Shaping a minibinder against the bacterial regulator YhcF

The target, YhcF, a DNA-binding transcriptional regulator of the GntR family: MNFDSNKPIYLQIADVICEKILSGEYLPDSRIPSVREYGADIGVNPNTVMRTYEKLTTDGVIYNKRGIGYFISPEAKKLVLENERKEFLENEWPAIARRIALLDIDKSMLKI

The starting binder, 92 residues long: GESFMEVILRFIREKLRRIAEEEGKYDEEEIEEIVRQFRESFRGRFEKLEKEFSPEEAEEILERLLEKYPDDEIDDLMFDFFEEFEELKKSQ

The site on the target combined a loop around Arg66 and Gly67, strand residues including Arg31 and Ile68, and Ser34 leading into a helix bearing Arg36 and Glu37. The binder surrounded target Ile68 with Leu16 from helix 1, Ile34 and Phe38 from helix 2, and Ile74 from helix 4, while its Asp76 and Asp80 paired with target Arg36.

All structures and binding outcomes here are computer predictions, not measurements. Each variant was built on the incumbent, the best design up to that point, and compared with it.

I74L gave a predicted gain. At the start of helix 4, leucine kept isoleucine's backbone hydrogen bond to target Gly67 and its packing against target Ile68. Binder Ile19 now reached Ile68 too, so the differently branched side chain may have let the hydrophobic cluster settle more snugly. This became the incumbent.

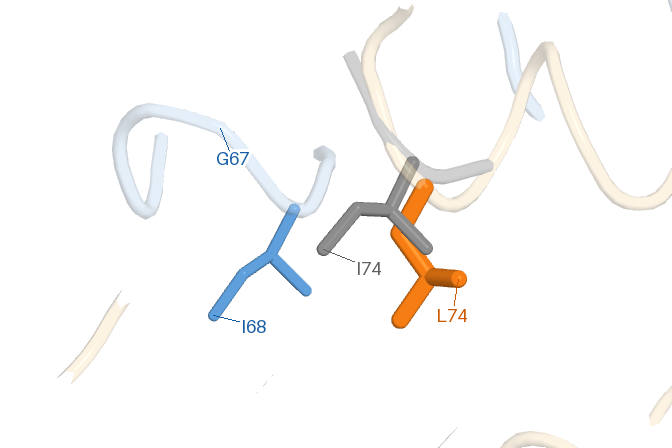
I74L beside target Gly67 and Ile68, with the old side chain gray, the new one orange and the target blue. These views use one predicted model apiece and draw its polar contacts as dashes; the text goes by what most predictions agree on, which may be fewer bonds.

E73T/D75S was predicted to strengthen binding. In the loop before helix 4, Thr73 gave up glutamate's hydrogen bond to target Gly67 but added packing on target Ile68. Ser75 packed less than aspartate had, kept the backbone pairing with Ile68, and gained hydrogen bonds to that residue's backbone and to target Arg31. Either replacement could have been responsible, and both were carried forward.

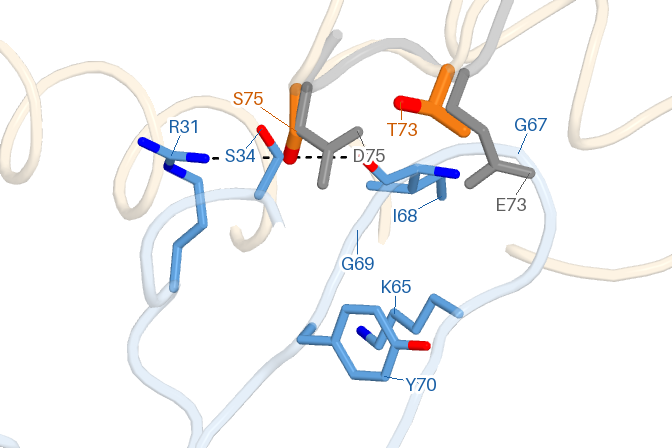
E73T/D75S with target Arg31, Ser34, Gly67 and Ile68.

F42Y/R45K left predicted binding about the same. On helix 2, Tyr42 kept phenylalanine's packing on target Arg31 and Glu37 and hydrogen-bonded to both. Lys45 held arginine's salt bridge to Glu37 but dropped the one to target Asp41, and binder Ser75 let go of Arg31. The changes may have cancelled out, and the incumbent stayed.

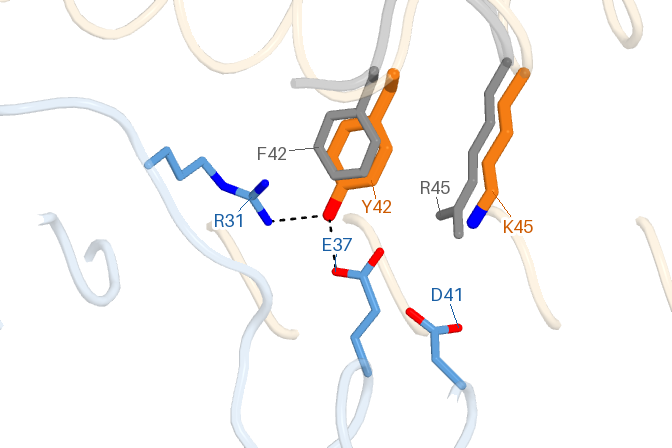
F42Y/R45K with target Arg31, Glu37 and Asp41.

I34W brought a large predicted loss. The helix 2 isoleucine had rested on target Ile68, and tryptophan extended to target Lys65 and Phe71 as well. However, binder Glu23 stopped packing on target Arg66, and binder Tyr26 left Ile68. The bulky ring probably pushed its neighbors out of place.

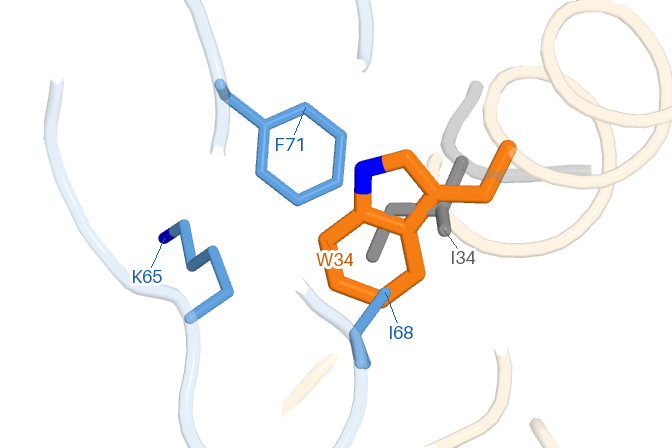
I34W with target Lys65, Ile68 and Phe71.

Q37E/F42Y was predicted to weaken binding. The binder's new Glu37 kept glutamine's packing on target Ser30 and formed a salt bridge with target Arg31. Tyr42 hydrogen-bonded to Arg31 too but lost touch with the target's Glu37, while binder Ser75 lost its bond to Arg31. Several side chains may have been competing for the same arginine.

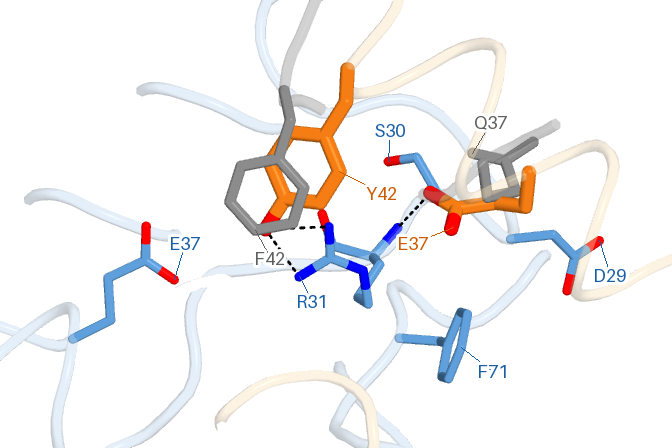
Q37E/F42Y with target Ser30, Arg31 and Glu37.

With S41G/S75D, predicted binding hardly moved. Glycine removed the helix 2 serine's hydrogen bond to target Arg31, while Asp75 turned its own position's hydrogen bond to that arginine into a salt bridge. One may have offset the other, and the pair was not kept.

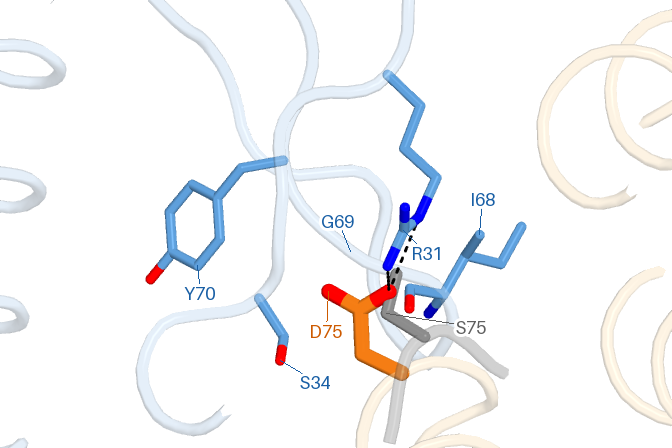
S75D with target Arg31, Ser34 and Ile68.

L16R/F79Q was predicted to weaken binding sharply. Leu16 had packed on target Ile68, and Phe79, on helix 4, had lain across target Arg36, Glu37 and Ala40. The variant had no reliable bound structure. Putting charged or polar groups into these packing positions was plausibly costly, though their shares could not be separated.

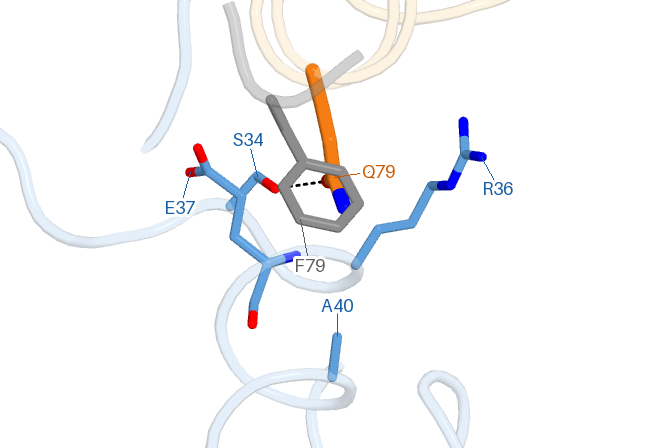
F79Q with target Arg36, Glu37 and Ala40.

Y26L/D76N produced a predicted loss. The loop residue Tyr26 had leaned on target Lys65 and Ile68, which leucine only grazed. Asn76 preserved the hydrogen bond to target Ser34 but, being neutral, gave up the salt bridge to target Arg36. Shorter reach, lost charge or both could explain the result.

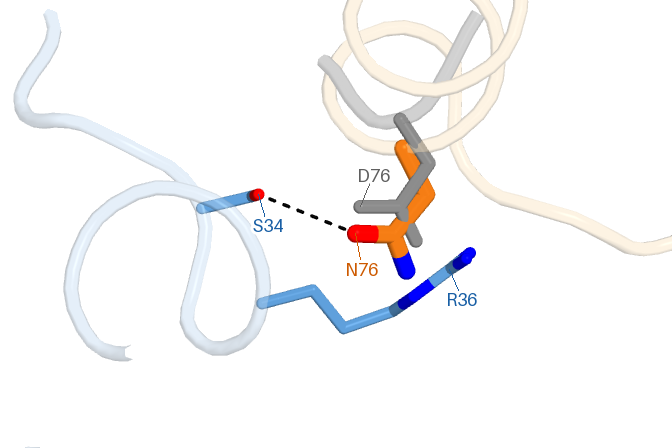
D76N with target Ser34 and Arg36.

S75A made no appreciable difference to predicted binding. Removing the hydroxyl cost its hydrogen bonds to target Arg31 and Ile68, while the backbone pairing with Ile68 survived. The hydroxyl therefore seemed dispensable, although the incumbent kept its serine.

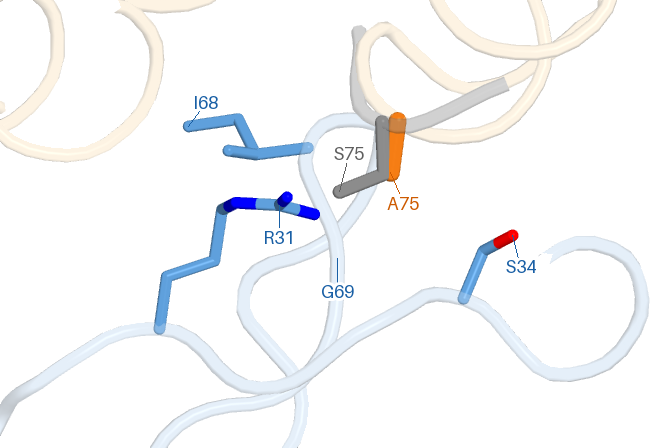
S75A with target Arg31 and Ile68.

For F38V/D80E, the predicted loss was large. Phe38 had spanned target Arg31 and Ile68, whereas valine scarcely reached Arg31 and missed Ile68. Glu80 retained aspartate's salt bridge to target Arg36. That made the missing aromatic ring the likelier cause, though it was never tested alone.

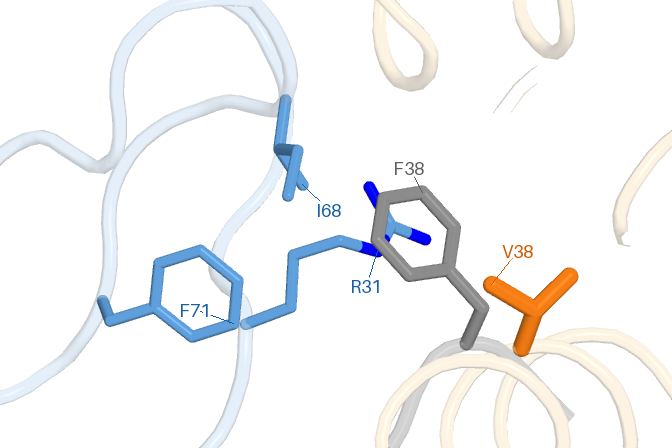
F38V with target Arg31, Ile68 and Phe71.

L16Y was predicted to weaken binding greatly. Leucine had sat against target Ile68, and with tyrosine no trustworthy complex emerged. This spot seemed to need a compact hydrophobic side chain, which would also fit the earlier result with arginine.

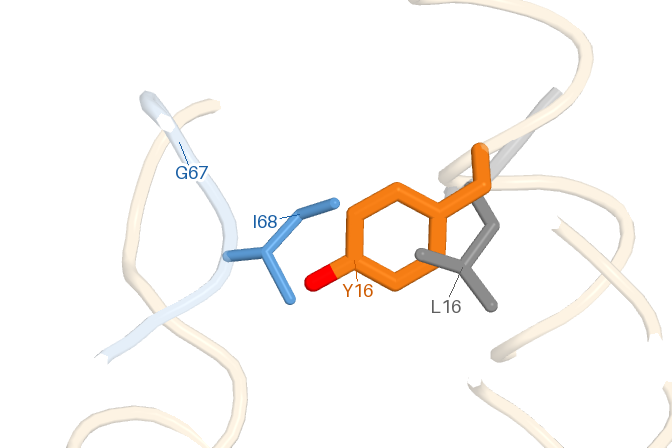
L16Y superimposed on the incumbent's pose, with target Gly67 and Ile68.

E23D/D76Q led to a predicted loss. On helix 1, the shorter Asp23 kept the salt bridge to target Arg66 but no longer packed against it. Gln76 still touched target Arg36, without aspartate's salt bridge to it or hydrogen bond to target Ser34. As with asparagine, losing the charge at 76 may have contributed.

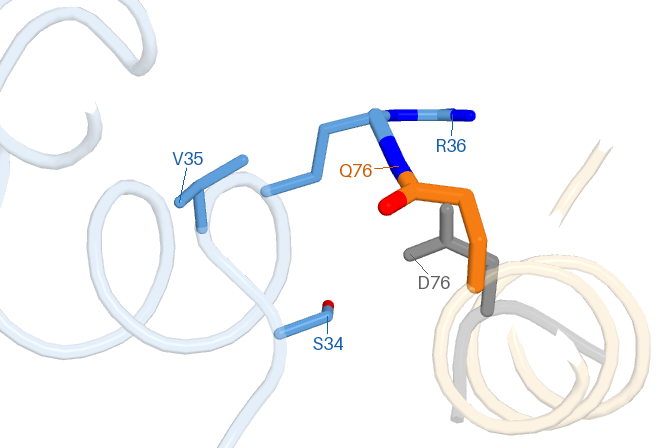
D76Q with target Ser34 and Arg36.

L74Y/D80G came out as a large predicted loss. It placed a ring where leucine had met target Gly67 and Ile68, and removed an acid that had paired with target Arg36. No dependable binding arrangement was found, so crowding was only a guess, as was glycine loosening helix 4.

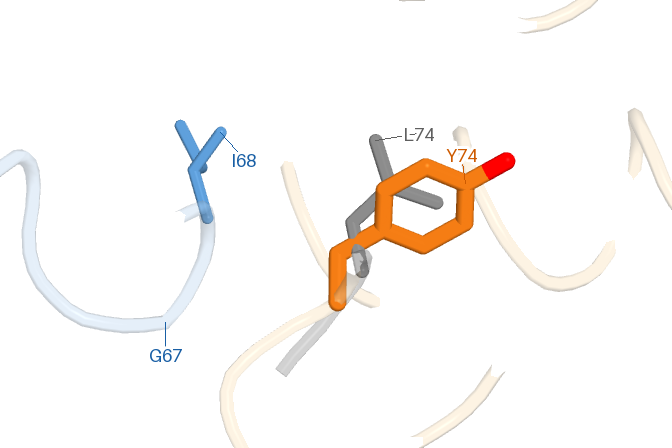
L74Y with target Gly67 and Ile68.

L74F was predicted to weaken binding severely, again without a credible complex. An aromatic ring in place of the leucine beside target Gly67 and Ile68 was thus enough by itself. Since isoleucine and leucine both fitted, the obstacle was probably size or shape.

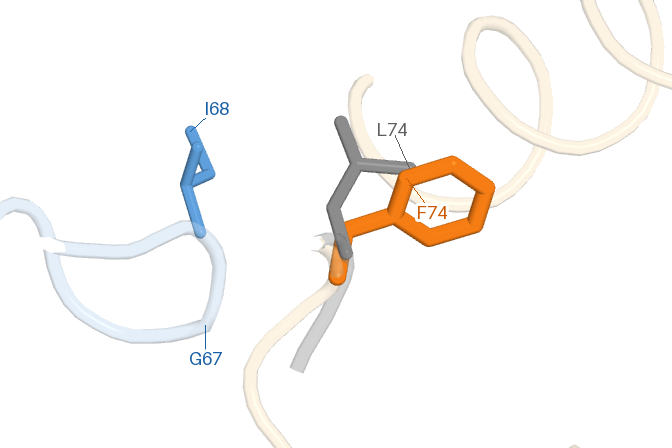
L74F with target Gly67 and Ile68.

L16Q/D76Y resulted in a steep predicted loss. Glutamine put a polar group where leucine had covered target Ile68, and tyrosine displaced the acid that had engaged target Ser34 and Arg36. The complex could not be modelled reliably. Either replacement might have done the damage, given the earlier variants at both positions.

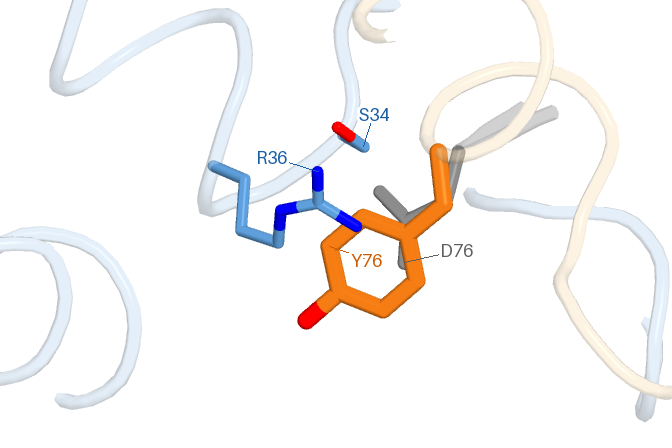
D76Y superimposed on the incumbent's pose, with target Ser34 and Arg36.

D72I/F85L yielded a predicted gain. The loop residue Asp72 had only brushed target Arg36 and Gly67, and isoleucine merely brushed Gly67. Position 85, on helix 4, had no lasting target contact with either side chain. Elsewhere, binder Gln37 gained a hydrogen bond to the backbone of target Asp29, while binder Arg45 lost its salt bridge to target Glu37. The contacts did not explain the gain. This became the incumbent.

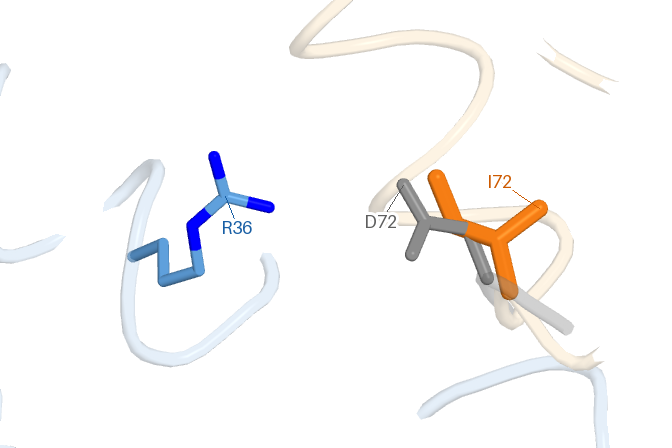
D72I with target Arg36.

Q37S/E83M was roughly neutral for predicted binding. Serine kept glutamine's hydrogen bond to the backbone of target Arg31 but lost the contacts with target Asp29 and Ser30, suggesting that those mattered little. Position 83 made no sustained contact before or after. The incumbent stood.

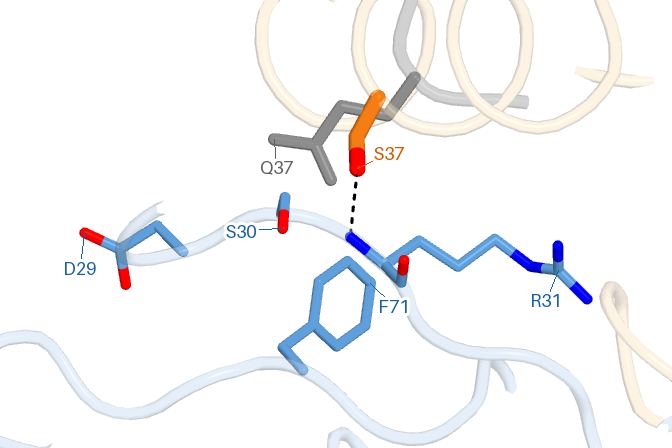
Q37S with target Asp29, Ser30 and Arg31.

S91A left predicted binding essentially unchanged and was not adopted. Neither side chain engaged the target from this position near the end of helix 4.

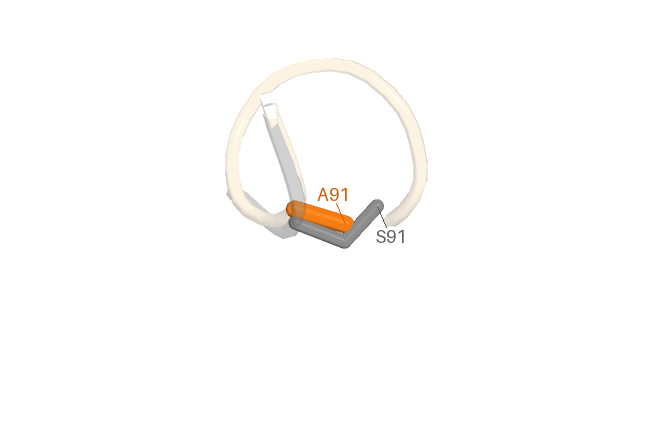
S91A, with no target residue near enough to draw.

The best design overall carried D72I/E73T/I74L/D75S/F85L. It had a confidently modelled interface and was predicted to bind far better than the starting design.

Its sequence: GESFMEVILRFIREKLRRIAEEEGKYDEEEIEEIVRQFRESFRGRFEKLEKEFSPEEAEEILERLLEKYPDITLSDLMFDFFEELEELKKSQ

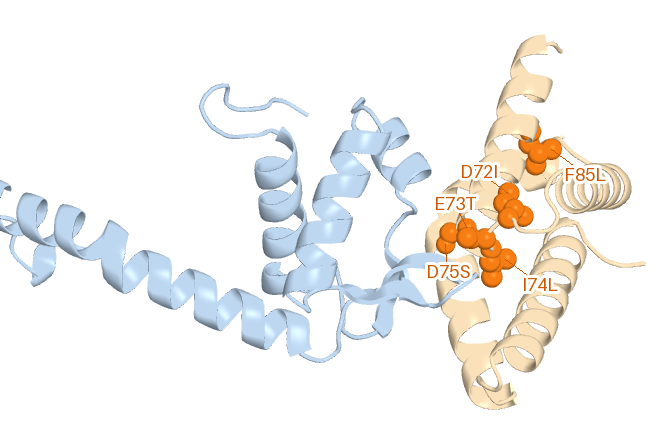
The whole final complex, with the target pale blue, the binder pale orange and the changed side chains as orange spheres.

Above all, the predictions favored a closely fitted hydrophobic cup around target Ile68: leucine at binder positions 16 and 74, isoleucine at 34 and, with less direct evidence, phenylalanine at 38. Binder Ile19 and Tyr26 completed it. Backbone hydrogen bonds from binder 74 and 75 to target Gly67 and Ile68 secured the edge, with serine or alanine serving equally at 75.

Around that cup, the favored designs offered binder Asp76 to target Ser34 and Arg36, an acid at 80 to Arg36, Glu23 to target Arg66, and Phe79 to the face of the target helix. Evidence for these came only from paired replacements, as did the gains involving Ile72, Thr73 and Leu85. Extra polar contacts to target Arg31 brought no evident predicted benefit. The predictions argued most strongly against aromatic rings at binder 16, 34 or 74, and more tentatively against polar residues at 16 or 79, a small side chain at 38 and losing the charge at 76.